# Designing a minibinder against NUBPL

This site on the iron-sulfur cluster transfer protein NUBPL poses a problem of mixed chemistry. Hydrophobic side chains from helices and loops lie among charged residues and exposed backbone groups, so a binder has to cover greasy surface without stranding polar atoms. Every structure here is modelled, and every effect on binding is a prediction rather than a measurement.

Target sequence: MGTWRRLLLFGGVSLRGGGAATVPPRGCRALGCGRQLLGAESEALKQRRTQIMSRGLPKQKPIEGVREVIVVASGKGGVGKSTTAVNLALALAANDSSKAVGLLDVDVYGPSIPKMMNLRGNPELSPNNLMRPLLNYGIACMSMGFLVEETAPLVWRGLMVMSAIEKLLRQVDWGQLDYLVVDMPPGTGDVQLSVSQNIPISGAVIVSTPQDIALMDAHKGAEMFRKVNVPVLGLVQNMSVFQCPKCKHKTHIFGADGARKLAQTLDLDVLGDVPLHLSIREASDMGQPVVFSQPGSDEAKAYLHIASEVVRRLKSSPE

Starting binder: DAVRRLFARFWDQMEEMFASGGSPSARRRMLDRMMQEIEEDDDLNDDEKEYLRQRLELLYHVFFQ

Backbone model:
Amino acid sequence: MGTWRRLLLFGGVSLRGGGAATVPPRGCRALGCGRQLLGAESEALKQRRTQIMSRGLPKQKPIEGVREVIVVASGKGGVGKSTTAVNLALALAANDSSKAVGLLDVDVYGPSIPKMMNLRGNPELSPNNLMRPLLNYGIACMSMGFLVEETAPLVWRGLMVMSAIEKLLRQVDWGQLDYLVVDMPPGTGDVQLSVSQNIPISGAVIVSTPQDIALMDAHKGAEMFRKVNVPVLGLVQNMSVFQCPKCKHKTHIFGADGARKLAQTLDLDVLGDVPLHLSIREASDMGQPVVFSQPGSDEAKAYLHIASEVVRRLKSSPE
Amino acid sequence: DAVRRLFARFWDQMEEMFASGGSPSARRRMLDRMMQEIEEDDDLNDDEKEYLRQRLELLYHVFFQ
């Protein structure tokens, strides 16, 4: 039992300025407000770190049957992270039909990936008490969204969120996957740290819009991954180009390549640009994401290119 | 609808059991009562009953196993 219950606010998770996670603790030891100014940690994180250091061993456990884990993360909500995660998973499979791809949704507060994947129903339990993912579009999918009713007035309590995420990381029967795409909750809080410390992550993809403030938040997210030895594969610049749906003319919403230059000064390699296009959102909302429903479109080609860059950078990294 | 409202009530009971750290027997009794309530509900059709039973088994596994 960690005493995280009061402190990591998943429904109301606040990102701290300055990058360090601060958690108002509960429990008898935690008059936590007195210690939070410099790298304050929850009681559960302190306990885990102490256990790791006392044993002197790596603490990450691979997800059985999964060769590469790619996390999709963002510094803030509203940047199109979940749509990018869905289309990236589909693009990985579309680019190489010999590869098995899974999608794990641990974002309790974002748009529902089950809707985007046109999946309903209950994952079954195997005889070994592993959750069997649901399948659509050739992608094995498991989601926090399968634990709740659509539009039910539910409140996730923090310890329940962490318990569910741990089960979804550890107790899904993926069979054999070449790639597992993990849609992270937004932000750089204790959920992101916990996932990064509990499973070996092959690479992180950061999703942002090209505004200066969004890029600064993306930089903070990238630095968090680097500190926990997760390779940052690069940045997806979402909503960076408007493309007329009729004549295909492209207009850079934030100036030609200015945001790309700022990303380079922040040490963020750009994997690709995704256009601001209504069809991407509409296709996802209808459960027919654009890589599946419109594979020849410029929108889908953007995701296919991003997926090829992800694979290329995974092959370049030492295992 | 009836599925959503019943599920929301079951969710609240599970959250309370999780927060209180109930014994394994208390957890099993909670699940058994919920399953009985589904079985006896006159407003749910057979498909809805099966859907809720499966969902409760999944939630019980995730939070209490």

The 65-residue binder meets the target mainly through its helices 1 and 3. Each design adds a pair of substitutions to the incumbent, the best design so far.

## Helix 1 and its partners on helix 3

The first design combines F7->H with H61->F, and the predicted interaction is about unchanged. On helix 1, H7 touches target E149 but gives up the phenylalanine's packing on V148 and L154. On helix 3, F61 trades hydrogen bonds for wider packing, adding target M131, K167 and Q171 to L125 and N129. A loss and a gain may be cancelling. The starting design remains the incumbent.

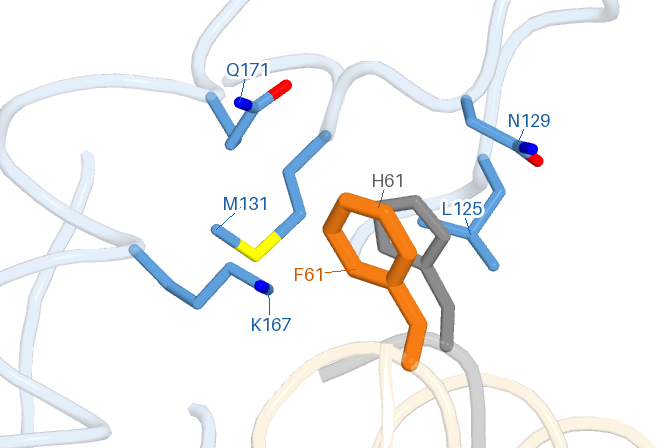
H61->F beside target L125, N129, M131, K167 and Q171, with the old side chain gray, the new one orange and target residues blue. Here and below, any dashes link polar atoms that lie close in one sampled model; the text goes by what most predictions agree on, which may be fewer bonds.

With F7->D and L58->A, the modelled interaction gets much weaker, and no reliable pose emerges. Aspartate brings charge to where F7 lay on target V148 and L154, next to the acidic E149. Alanine removes most of the side chain that covered target P123, M131 and L147. Either could be responsible.

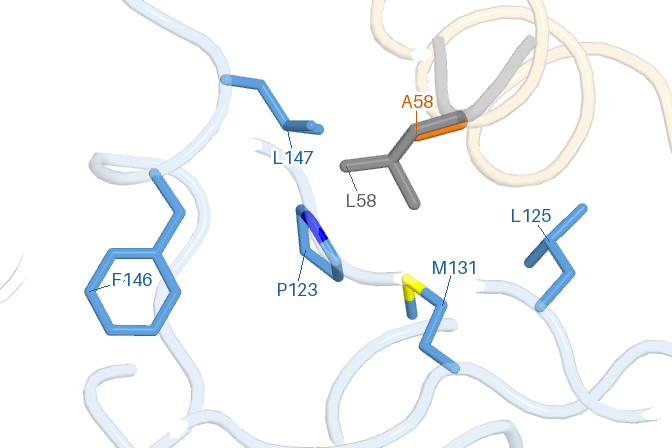
L58->A with target P123, L125, M131, F146 and L147.

R4->A together with A19->M comes out ahead in the prediction. A4 loses the arginine's hydrogen bond to target T151 but packs on both T151 and A152. Farther along helix 1, M19 reaches target L159, where alanine made no lasting contact. Extra nonpolar contact plausibly helps, though the credit cannot be divided. Both substitutions enter the incumbent.

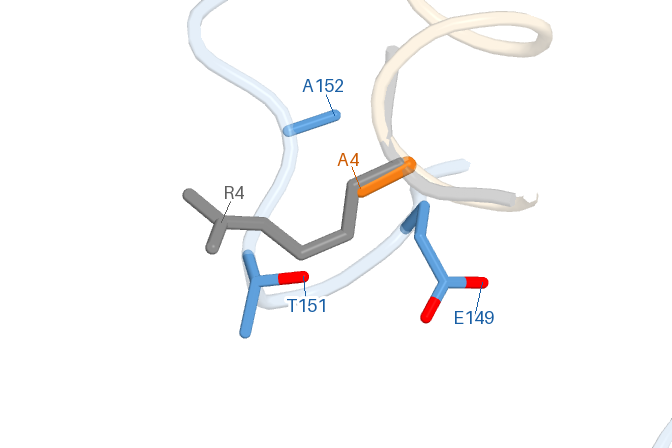
R4->A near target E149, T151 and A152, with the old binder laid onto the new pose.

The pair F7->I and F63->L is computed to be unfavorable. I7 keeps target E149 and L154 but loses V148 and A152. L63, near the end of helix 3, retains only M160 from a patch that also included target W156 and A164. Both replacements are hydrophobic, so the likely shortfall is in reach and shape.

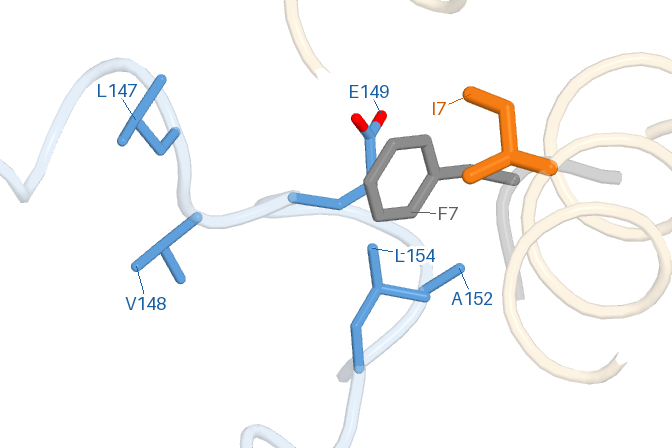
F7->I with target L147, V148, E149, A152 and L154.

## Around target R157, M160 and M131

E15->R with L58->N falls far behind in the prediction, leaving no dependable pose. On helix 1, E15 formed a salt bridge with target R157, and arginine would turn that attraction into repulsion. Asparagine puts a polar amide where leucine met target P123, M131 and L147. Both changes look costly.

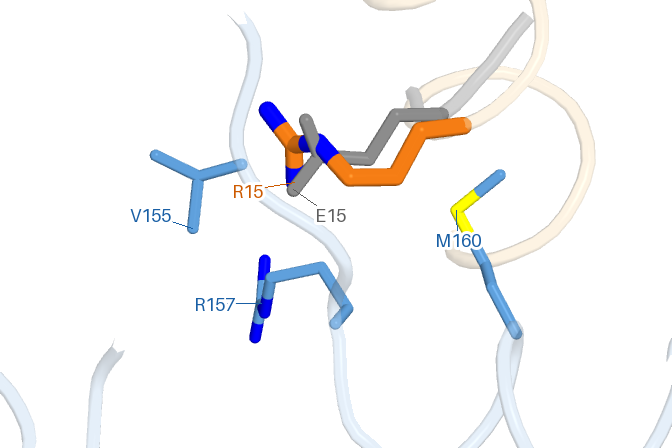
E15->R near target V155, R157 and M160, with the variant laid onto the earlier design's pose.

The modelled interaction gets weaker with G21->Q and H61->D. The binder's loop residue G21 only grazed target R48, and glutamine finds no steady partner. D61 keeps target L125 but loses the histidine's packing on N129 and M131 and its hydrogen bond to the N129 backbone. A short carboxylate probably covers this surface poorly, although losing glycine could also strain the binder's loop.

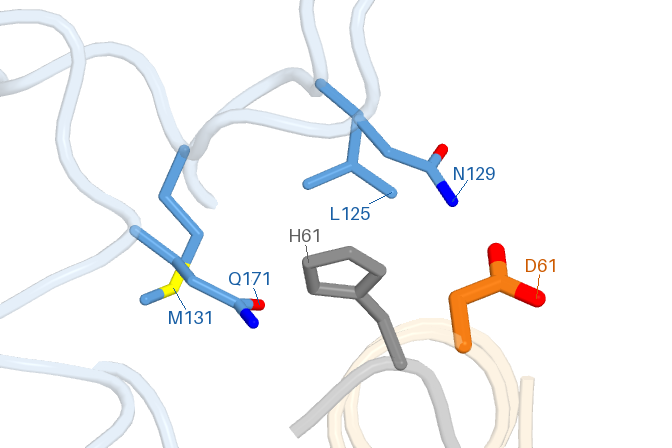
H61->D with target L125, N129, M131 and Q171.

Next come E15->D and F63->W, computed to be strongly unfavorable. D15 preserves the salt bridge to target R157. W63 still packs on target W156, M160 and A164, and even adds a hydrogen bond to the M160 backbone. Binder R55 loses its packing on target F146, and V62 on M131, but the contacts do not explain so large a drop.

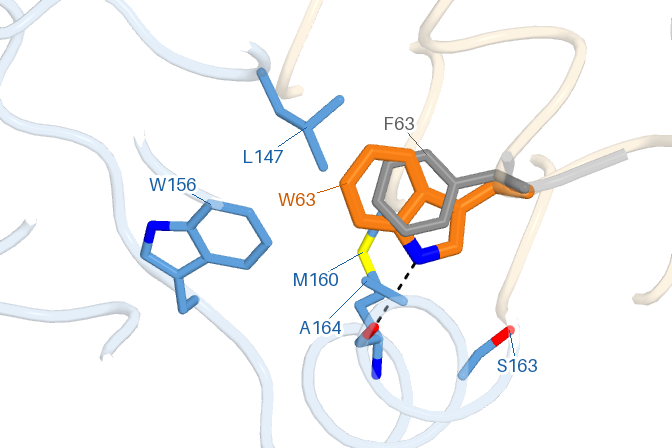
F63->W with target L147, W156, M160, S163 and A164.

F18->E plus V62->K makes the modelled interaction far weaker, and the binder has no convincing placement. F18 on helix 1 lay against target I52, L159, M160 and S163, while V62 on helix 3 sat among M131, L147, A164 and K167. Each substitution puts charge on largely nonpolar surface, where shedding water is expensive, and K62 would also face the target's own lysine.

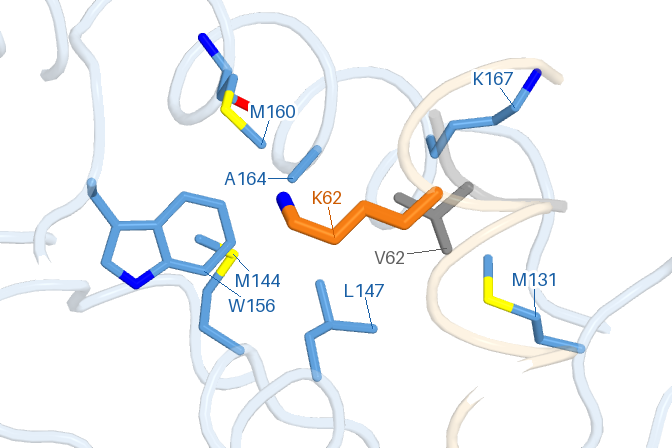
V62->K among target M131, L147, W156, M160, A164 and K167, with the variant laid onto the earlier design's pose.

## Helix 3 along the target's loops

For R55->L and H61->L, the computed result is sharply unfavorable, with the pose left uncertain. Binder R55 donated hydrogen bonds to the backbone of target G121, F146 and V148 and also bonded to N122, which a leucine side chain cannot do. That loss is the likelier cause, but leucine also replaces the ring that lay on target L125, N129 and M131.

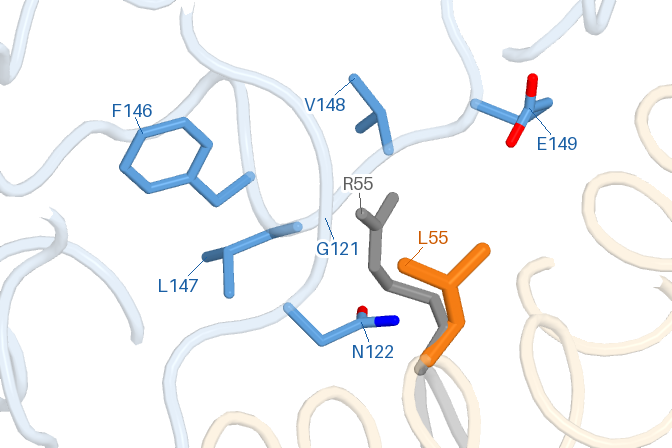
R55->L near target G121, N122, F146, L147, V148 and E149, with the variant laid onto the earlier design's pose.

Combining L59->N with H61->F makes the modelled interaction stronger. N59 still packs on target L147 and now hydrogen bonds to its backbone. F61 again gives up the bond to target N129 and extends the packing to K167 and Q171. The amide seems to suit the exposed backbone and the ring the broad surface, though neither is tested alone. This design becomes the incumbent.

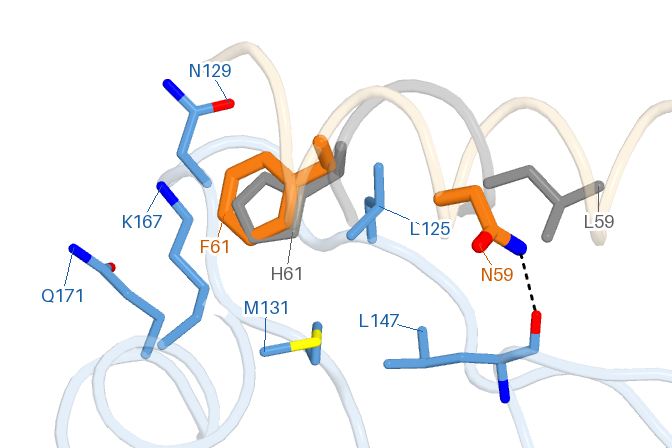
H61->F and L59->N with target L125, N129, M131, L147, K167 and Q171.

R5->Q with Q65->R comes out behind in the prediction. Binder position 5 has no stable target contact either way. The terminal R65 keeps its backbone hydrogen bond to target K167 and adds a bond to N129. However, the pose shifts, with binder A4 leaving target A152 and both F7 and W11 leaving V148. That lost packing may outweigh the new bond.

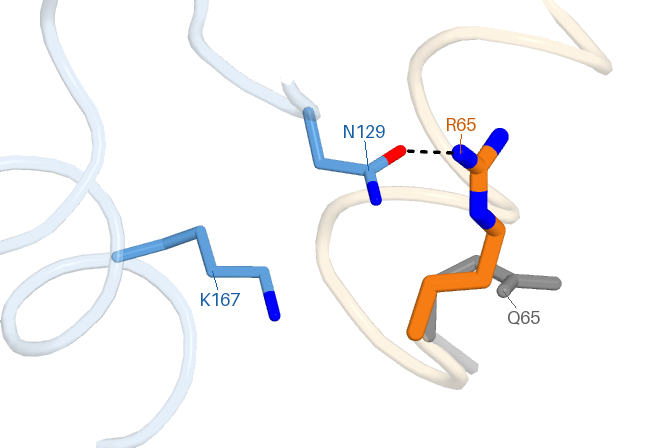
Q65->R with target N129 and K167.

D46->P and R55->K are together computed to be favorable, and the pose shifts. K55 keeps hydrogen bonds to target N122 and the F146 and V148 backbone, and gains packing on V148. It gives up the G121 bond, the F146 packing and a salt bridge to E149, while binder Y51 settles on G121. Position 46 makes no steady target contact, but proline may stabilize the start of helix 3, so lysine cannot take sole credit. Both are carried forward.

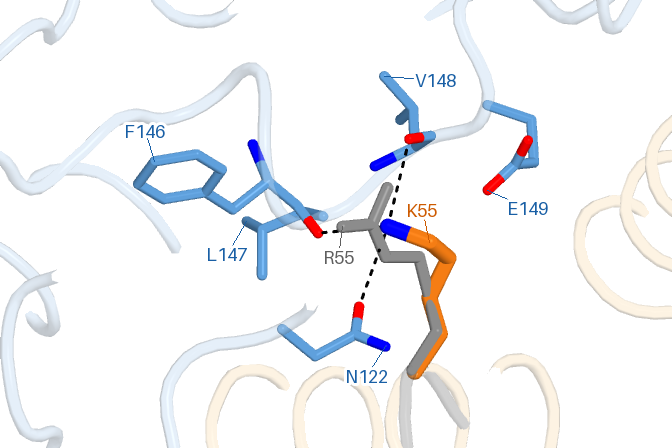
R55->K near target N122, F146, L147, V148 and E149, with the old binder laid onto the new pose.

## Helix 3 and the binder's outer surface

With Q36->Y and E57->P, the modelled interaction weakens. Position 36 on helix 2 has no lasting contact before or after, and proline loses the glutamate's glancing touch on target L125. Binder Y51 also stops packing on target G121 and N122, and L58 on F146. A proline in mid-helix breaks backbone hydrogen bonding and may disturb these neighbors.

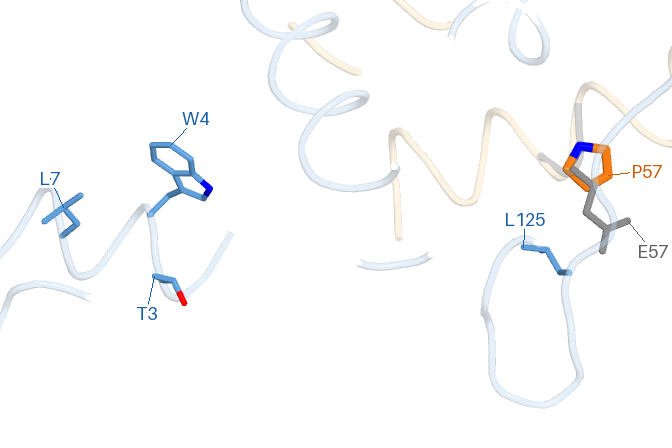
E57->P with target T3, W4, L7 and L125.

The design carrying E16->F and F63->Q trails the incumbent in the prediction. Neither residue at position 16 on helix 1 engages the target steadily. Q63 only brushes target W156, M160, S163 and A164, where phenylalanine packed on all but the serine. A flexible amide is probably a poor match for this hydrophobic patch.

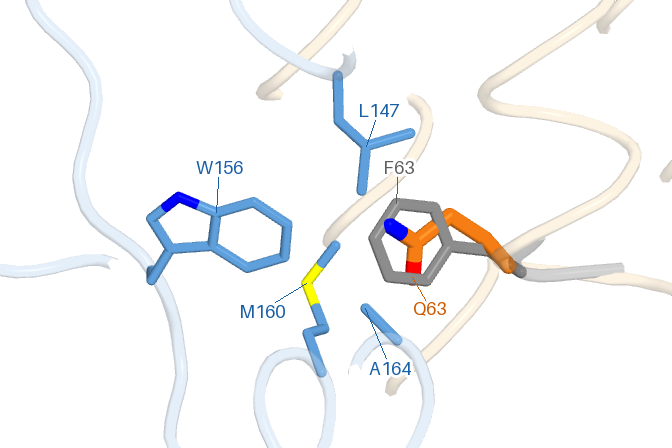
F63->Q with target L147, W156, M160 and A164.

D32->E with L58->Y is computed to be unfavorable. Position 32 on helix 2 stays out of steady contact, and Y58 packs on the same target residues as leucine: P123, M131, F146 and L147. Yet binder Y51 loses packing on target G121 and N122, and F61 on Q171. The bulkier ring may be nudging helix 3 out of place.

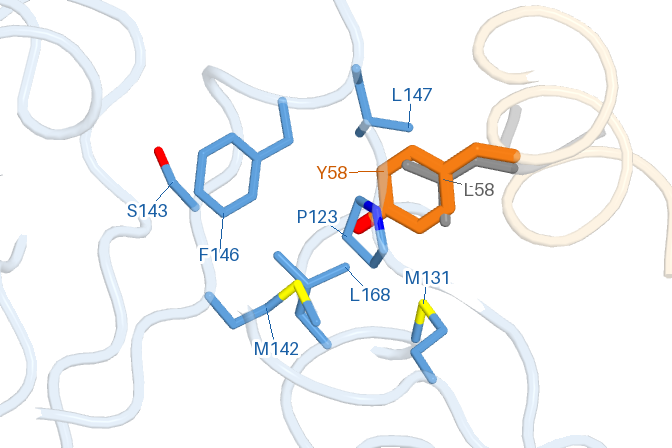
L58->Y among target P123, M131, M142, S143, F146, L147 and L168.

## What the site asks of a binder

The best design carries R4->A, A19->M, D46->P, R55->K, L59->N and H61->F. It comes out far ahead of the start in the prediction, with a confidently modelled interface.

Final binder: DAVARLFARFWDQMEEMFMSGGSPSARRRMLDRMMQEIEEDDDLNPDEKEYLRQKLELNYFVFFQ

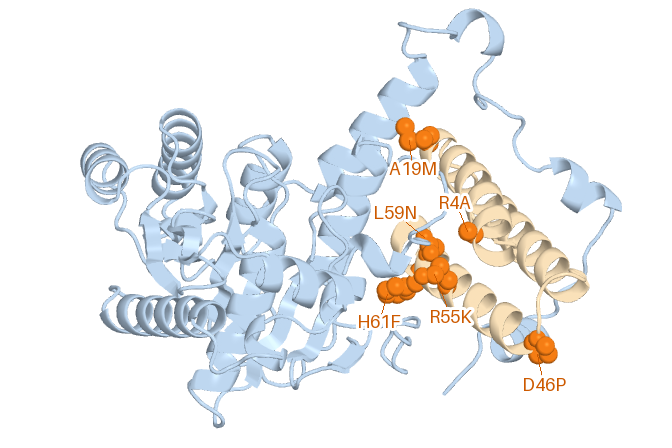
The final complex, with the target pale blue, the binder pale orange and side chains that differ from the start as orange spheres.

On helix 1, the predictions favor aromatic F7, W11 and F18 over the target surface formed by V148, L154, W156, L159 and M160, flanked by a small A4 and a hydrophobic M19. E15 supplies the acid opposite target R157.

On helix 3, they favor closely fitted hydrophobic residues: L58 and V62 against target M131 and L147, F61 across L125 and its neighbors, and F63 on W156, M160 and A164. Polar groups belong where the target's loops offer partners, with Y51 at N122 and E149, a long basic donor at 55 for the F146 and V148 backbone, and N59 for the L147 backbone.

Because substitutions come in pairs, these preferences are inferences, and W11 and Y51 are never varied. The predictions argue against charge on the hydrophobic patches, a positive residue facing target R157, loss of the donor at 55, proline in the middle of helix 3, and either shrinking or enlarging the side chains at 58 and 63.